Scientist: Which surface of the target does this antibody Fv cover?

Colleague: A patch of helix, loop and strand on YcaC, a protein from Pseudomonadota, where charged and nonpolar side chains mix. Every structure and binding outcome here is computed, not measured.

Scientist: The target sequence is MTKPYVRLDKNDAAVLLVDHQAGLLSLVRDIEPDKFKNNVLALGDLAKYFNLPTILTTSFETGPNGPLVPELKAQFPDAPYIARPGNINAWDNEDFVKAVKATGKKTVNYCRCGNRSLRGIPGAFSH

The starting design is VH: EVQLQQSGAELVKAGASVKLSCPASGLTDNDYNMHWVKQRPEQGLEWIGRIFLANGDTKFDPKFQGKATITADTSSNTAYLQLSSLTSEDTAVYYCARSDYTKLDYWGQGTTLTVSS VL: DIQMTQSSSSFSVSLGDRVTITCKATEDIGNQLAWYQQKPGSAPRLLISGASILQTGVPSRFSGSGSGKDYTLSITSLQTEDVATYYCQQTLNGLGTFGGGTKLEIK

Folding the sequences together gives this model.
Amino acid sequence: MTKPYVRLDKNDAAVLLVDHQAGLLSLVRDIEPDKFKNNVLALGDLAKYFNLPTILTTSFETGPNGPLVPELKAQFPDAPYIARPGNINAWDNEDFVKAVKATGKKTVNYCRCGNRSLRGIPGAFSH
Amino acid sequence: EVQLQQSGAELVKAGASVKLSCPASGLTDNDYNMHWVKQRPEQGLEWIGRIFLANGDTKFDPKFQGKATITADTSSNTAYLQLSSLTSEDTAVYYCARSDYTKLDYWGQGTTLTVSS
Amino acid sequence: DIQMTQSSSSFSVSLGDRVTITCKATEDIGNQLAWYQQKPGSAPRLLISGASILQTGVPSRFSGSGSGKDYTLSITSLQTEDVATYYCQQTLNGLGTFGGGTKLEIK
Repeated sequence: MTKPYVRLDKNDAAVLLVDHQAGLLSLVRDIEPDKFKNNVLALGDLAKYFNLPTILTTSFETGPNGPLVPELKAQFPDAPYIARPGNINAWDNEDFVKAVKATGKKTVNYCRCGNRSLRGIPGAFSH
Repeated sequence: EVQLQQSGAELVKAGASVKLSCPASGLTDNDYNMHWVKQRPEQGLEWIGRIFLANGDTKFDPKFQGKATITADTSSNTAYLQLSSLTSEDTAVYYCARSDYTKLDYWGQGTTLTVSS
Repeated sequence: DIQMTQSSSSFSVSLGDRVTITCKATEDIGNQLAWYQQKPGSAPRLLISGASILQTGVPSRFSGSGSGKDYTLSITSLQTEDVATYYCQQTLNGLGTFGGGTKLEIK
């Protein structure tokens, strides 16, 4: 059985949901887009269950990438939300970096649209 | 473009309940929060709570648990604030305000509630 | 719960002054902070989001800064129309907590 991705780090971690936009989701080729979306929503439910700080970010949402998928907006209506003007790499956006730092968490569960793996970034934001 | 047209002033007796309305226009969907904010005469702003219109999910400041109920009608893009067991401390202006997550970018004009003994 | 403190409830100011209003959070809020202006008899108006992002239609003499727990709103060259009460609000955790407000009064 294929494991869905990496195990969610529920201890001293934040969850970063990156570029889960309607236009980008339609371009996911390695897995059916609906299955990928359902996996992300399941991750979001776990983040809520474990009360993990969660941050949403989008890239150029006024263009072809489109808006954040409405299911995530409904799942996290109060989460910090960073609409990036065009930074492909979210870490190049100072507002995103500051929001992640403010979680106070040493580890992050980085979940980018189209990426089948969670990625911990330990120590990157310890200071 | 976005407009929040709050219901008119209310004069209500102590002990009664009141329901204030905040119909919104200029919005294309229900994927937003509507917040309620209290301001007593010559006092600061107090956040009461919010509702996410699409699913009815609510959050409240603990001070307003049991006092305030927030509901919505998605077909009319209208949020409601109900206040129960009114006292003179409830005499205030009540604002509704929309957010696309947390910042309150559009505000209604306010509804003045006067609670009489 | 996150509390927001504006240490001065009022300032006496003169036209043309540079005015700085402070806001302190009980926890690091990661620049998830908004500033509002309220004139007598009117609803509040959003000035700044994300601690430093000036909203459309707000004069450039307004600016926001800060990080962590400590934030400021600055007004350069104060104008008559800037006489108002200013509120900060934390926007981190969905509870919408406001500071107590700072009223500007002309000397």

How are residues labelled?

Colleague: Numbering is sequential along each chain. Binder residues carry VH or VL, and the others are the target's. Each round is built on and compared with the best design so far.

Scientist: What happens with VH R50T, VH Y101F and VL G30P?

Colleague: Predicted binding is far weaker, and no reliable pose emerges. VH R50 had a salt bridge to D78, VH Y101 lay against L56, K73 and Y81, and VL G30 skimmed the helix around A99. Any of the three could be responsible.

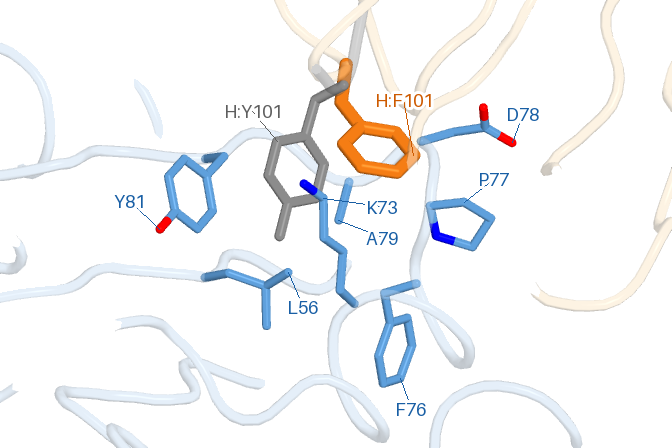
VH Y101F overlaid on the earlier pose near K73 and Y81, with the old side chain gray, the new one orange and target residues blue. Here and below, any dashes link polar atoms that lie close in one sampled model; some don't hold up in repeat predictions, and the text doesn't count them.

Scientist: And VL I29A?

Colleague: It comes out far behind in the prediction, with an uncertain pose. VL I29 only grazed A102, so contacts explain little. Its bulk may support CDR-L1 from within.

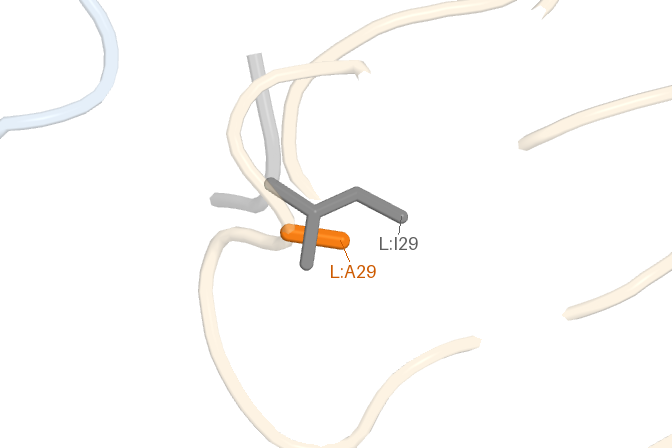
VL I29A overlaid on the earlier pose, with no target residue close enough to draw.

Scientist: What about VH F52Y?

Colleague: That is computed to be highly unfavorable, leaving no dependable pose. VH F52 in CDR-H2 rested on K73, A74 and P77. An added hydroxyl may be hard to accommodate in that largely nonpolar contact.

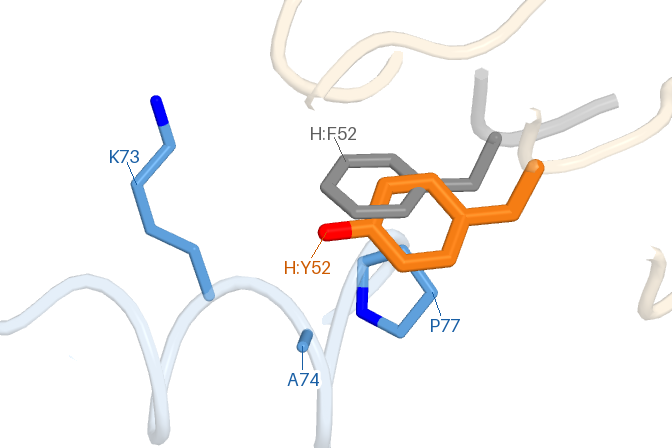
VH F52Y with K73, A74 and P77.

Scientist: How does VL N31W fare?

Colleague: It is expected to be a weaker binder, and its placement is unclear. VL N31 in CDR-L1 lay against K98, where tryptophan may be too bulky or insufficiently polar.

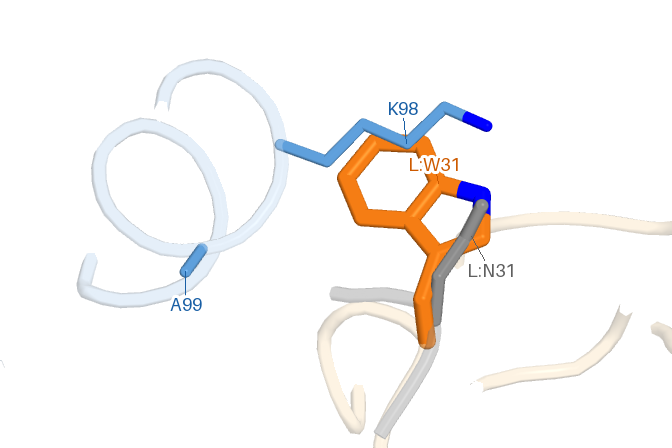
VL N31W with K98 and A99.

Scientist: Next are VH Y101V, VH T102A and VL L92I.

Colleague: They fall far behind in the prediction, without a trustworthy pose. The two CDR-H3 side chains shrink, possibly giving up their packing against Y81 and D78 respectively. VL L92 only brushed D78 and P80. The effects cannot be separated.

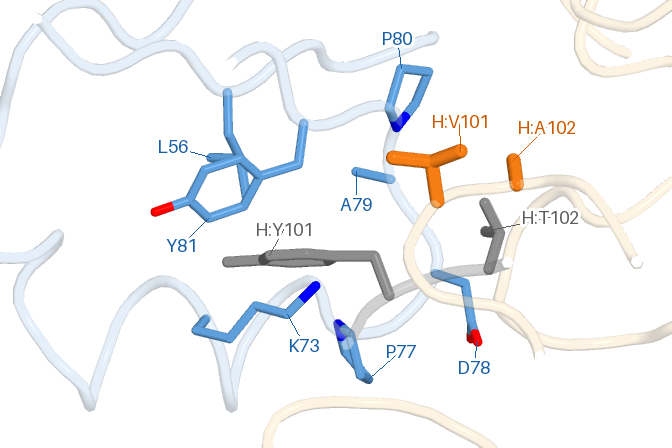
VH Y101V and T102A near K73, D78 and Y81.

Scientist: And VH Y101K?

Colleague: Predicted binding is stronger, making this the best design so far. Lysine gives up tyrosine's contacts with L56 and K73, keeps Y81, adds A83 and forms a salt bridge with E61. VH D100 also gains a backbone hydrogen bond to K73. A long chain with a positive tip seems to serve both packing and charge pairing.

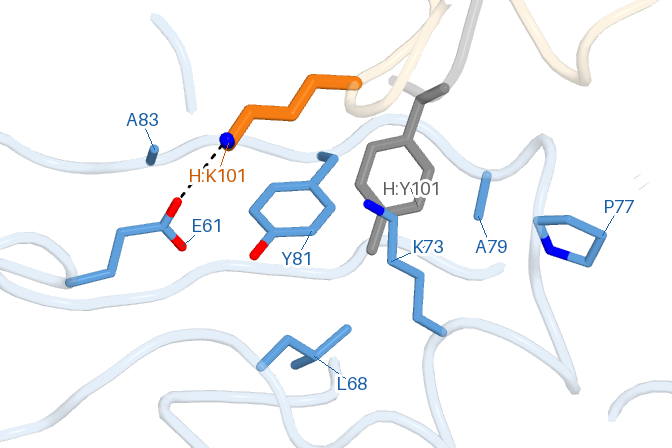
VH Y101K with E61, Y81 and A83.

Scientist: What do VH D31Y, VH R50E and VL Q32W do?

Colleague: Together they are computed to be very unfavorable, and the pose is unresolved. VH D31 made a backbone hydrogen bond to K73, and VL Q32 touched P80. Reversing the charge of VH R50 beside D78 is a plausible cause, though either new ring could contribute.

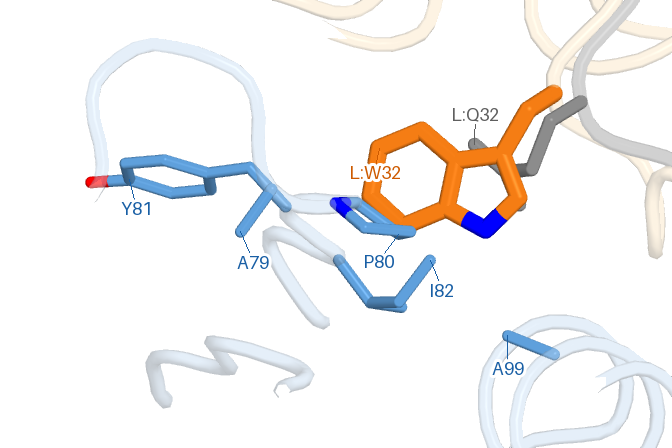
VL Q32W overlaid on the earlier pose near P80, Y81 and I82.

Scientist: How about VH D31N with VH N33S?

Colleague: The pair comes out ahead in the prediction and is kept. In CDR-H1, VH N31 retains the backbone hydrogen bond to K73, while VH S33 loses asparagine's hydrogen bond to the P77 backbone. VH D100 gains a salt bridge with K73. Perhaps removing a competing acid helps, but neither mutation appears alone.

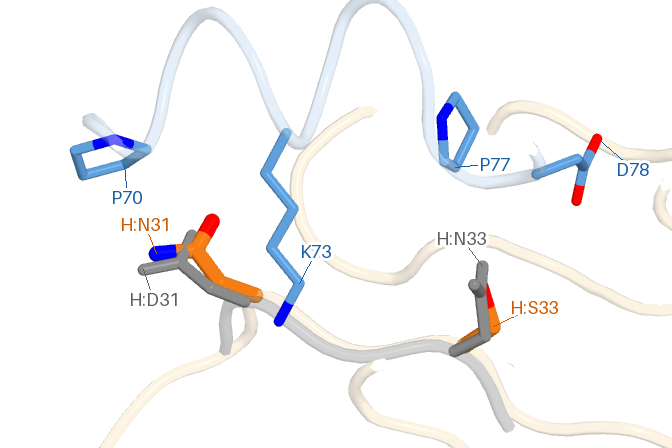
VH D31N and N33S with P70, K73 and P77.

Scientist: And VH F52T with VH N55L?

Colleague: This is expected to be a much weaker binder, with no clear pose. Threonine offers less surface than the ring that covered K73, A74 and P77. Leucine's side chain cannot reproduce the hydrogen bond from VH N55 to the A74 backbone. Both losses may matter.

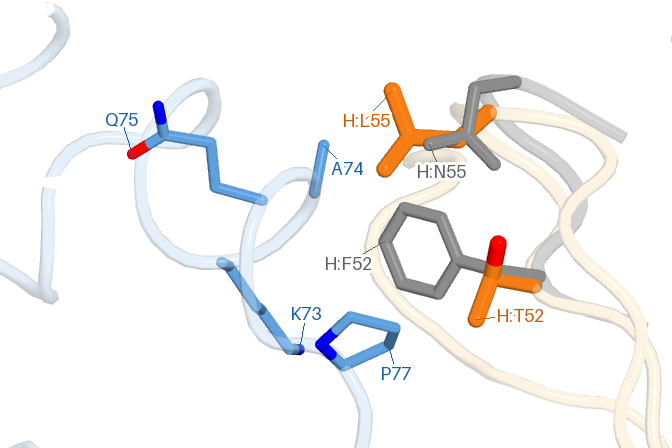
VH F52T and N55L overlaid on the earlier pose near K73, A74 and P77.

Scientist: What does VL L92F do?

Colleague: It is computed to be favorable and carries forward. Leucine in CDR-L3 hardly reached D78 and P80, whereas phenylalanine sits against P80, A102 and T103. The larger ring probably fills nonpolar space between the target's loop and helix.

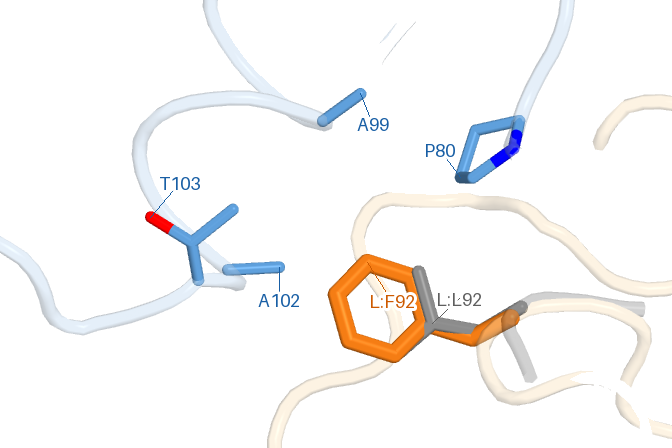
VL L92F with P80, A102 and T103.

Scientist: Then VH N55D with VL I29T?

Colleague: Predicted binding is much weaker. Aspartate lacks the amide hydrogen bond donor, and the link to the A74 backbone disappears. VL T29 grazes A102 just as isoleucine did, but might support its loop less well. A regained backbone hydrogen bond between VH D100 and K73 does not compensate.

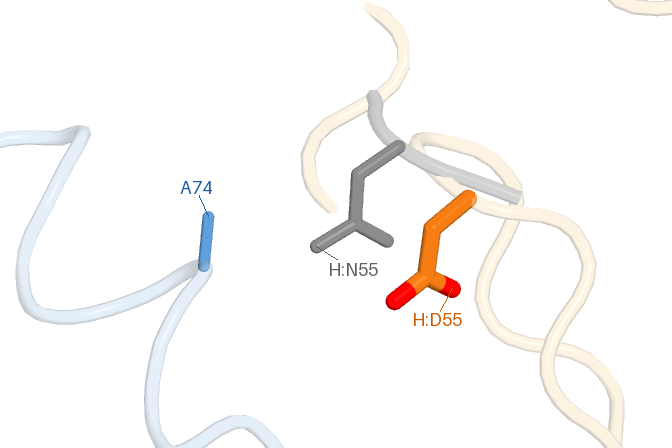
VH N55D with A74.

Scientist: What about VH R50D with VH D100N?

Colleague: They land far behind in the prediction, with no credible pose. Each removes a charge used in a salt bridge: VH R50 paired with D78, and VH D100 with K73.

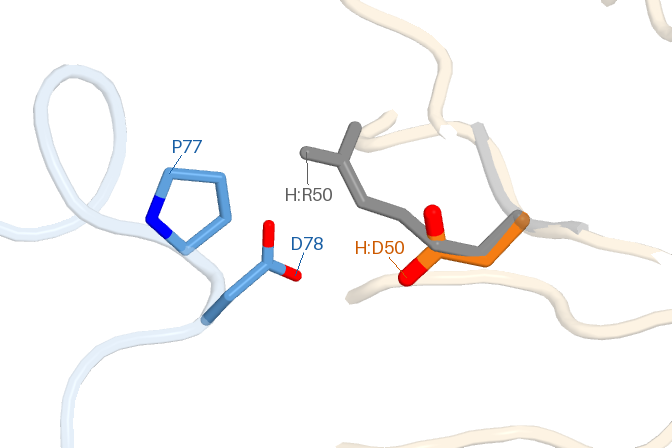
VH R50D overlaid on the earlier pose near P77 and D78.

Scientist: And VL Q32R?

Colleague: Expect a weaker binder, according to the model. Glutamine and arginine both lie against P80, so the contacts do not explain the difference.

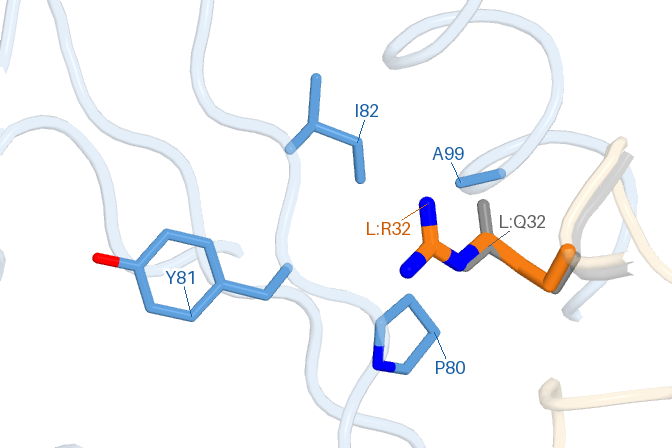
VL Q32R with P80, Y81 and I82.

Scientist: How do VH D57G, VL N31W and VL F92L fare?

Colleague: The set is computed to be strongly unfavorable. VH G57 loses a light touch on P77, VL W31 leans on K98, and VL D28 leaves A102. VL L92 loses the ring's contacts with P80, A102 and T103. Both VL residues are ones that did worse in single comparisons, so both probably contribute.

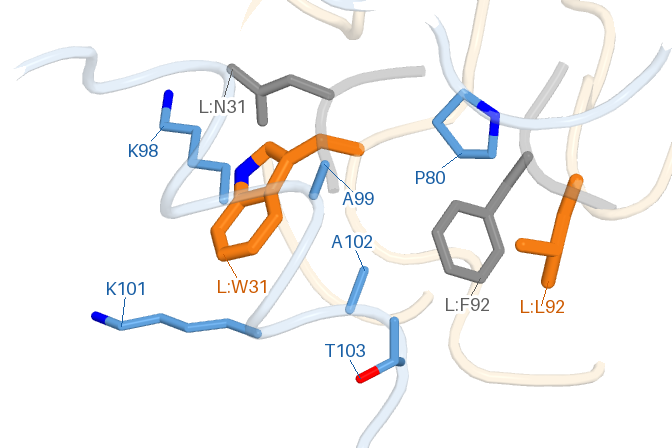
VL F92L and N31W near P80, K98 and A102.

Scientist: And VH R50I with VL G94D?

Colleague: Far weaker binding is predicted, and the pose is uncertain. Isoleucine cannot form a salt bridge with D78, and VL G94, which skimmed that acid, becomes an acid itself. Both changes plausibly spoil the charge match.

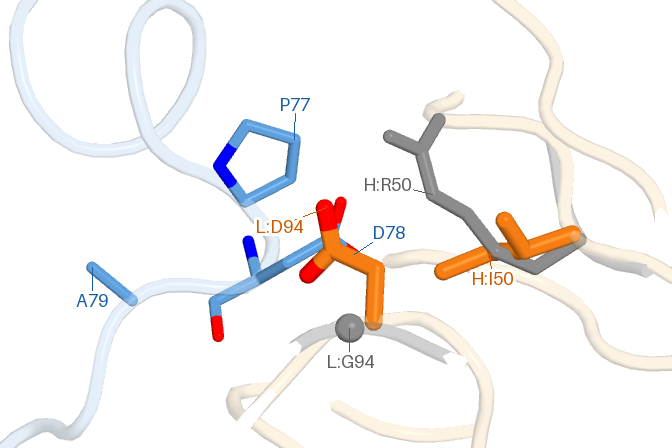
VL G94D and VH R50I overlaid on the earlier pose near D78.

Scientist: What about VH R50D alone?

Colleague: It too comes out far behind in the prediction, with no reliable pose. Replacing this arginine is therefore enough by itself, probably because the attraction to D78 is lost and a like charge takes its place.

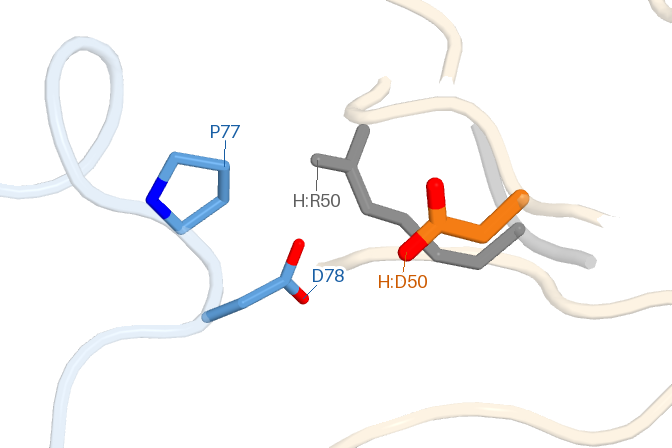
VH R50D with P77 and D78.

Scientist: And VH K101R, VL G30F and VL G94K?

Colleague: This is expected to be a stronger binder, and it is kept. VH R101 stays on Y81 but trades the E61 salt bridge for a hydrogen bond to the A79 backbone. VL F30 spreads over I82, D95, K98 and A99, where glycine made little contact, and VL K94 lies against D78.

The pose also shifts. VH N31 gains hydrogen bonds to K73 and the L68 backbone, and VH F52 moves from P77 to P70. VH N55 loses its bond to A74, and VH T102 leaves D78. No single mutation can take the credit.

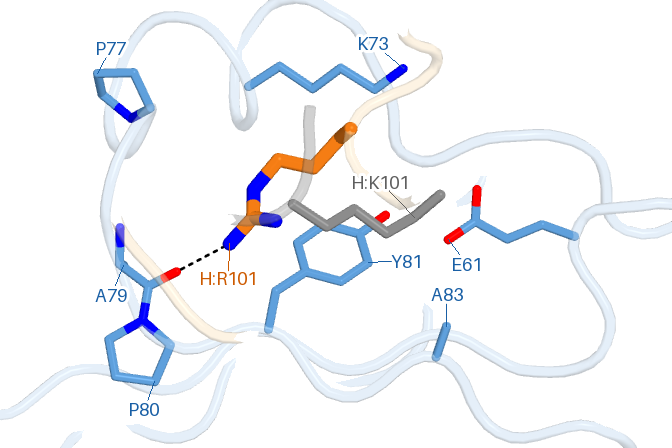
VH K101R with E61, A79 and Y81.

Scientist: Which design is best overall?

Colleague: That one, which is far ahead of the start in the prediction and has a confidently modelled interface. It carries VH D31N, N33S and Y101R, plus VL G30F, L92F and G94K. Its sequence is VH: EVQLQQSGAELVKAGASVKLSCPASGLTDNNYSMHWVKQRPEQGLEWIGRIFLANGDTKFDPKFQGKATITADTSSNTAYLQLSSLTSEDTAVYYCARSDRTKLDYWGQGTTLTVSS VL: DIQMTQSSSSFSVSLGDRVTITCKATEDIFNQLAWYQQKPGSAPRLLISGASILQTGVPSRFSGSGSGKDYTLSITSLQTEDVATYYCQQTFNKLGTFGGGTKLEIK

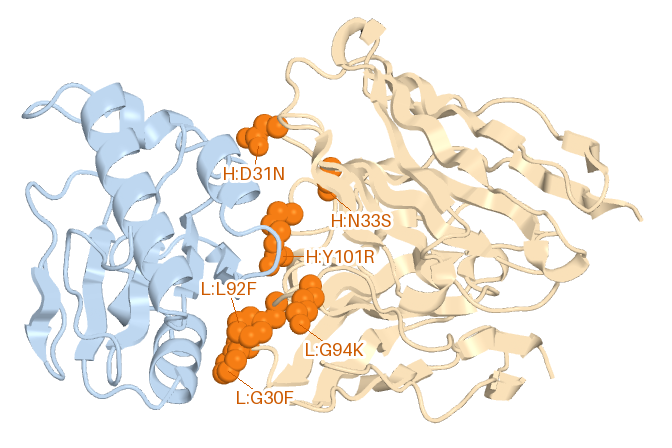
The final complex, with the target pale blue, the binder pale orange and side chains that differ from the start as orange spheres.

Scientist: So what does this target want from a binder?

Colleague: The predictions favor aromatic rings on its nonpolar patches: VH F52 on P70, K73 and A74, VL F92 on P80, I82 and A99, and VL F30 against the D95 to A99 stretch. They favor a long, positive side chain at VH 101 beside Y81, and positive charge around D78, where VH K59 forms a salt bridge and VL K94 packs. Polar residues complete the fit, with VH N31 and VH D100 bonding to K73, VL N31 to D95, and VL Q32 to the A83 backbone.

They disfavor acids facing D78, tyrosine at VH 52, tryptophan at VL 31, arginine at VL 32 and a smaller side chain at VL 29. They also argue for keeping VH R50 and, less certainly, VH N55. Neither is among the final pose's main contacts, but every earlier variant replacing either is predicted to bind far more weakly.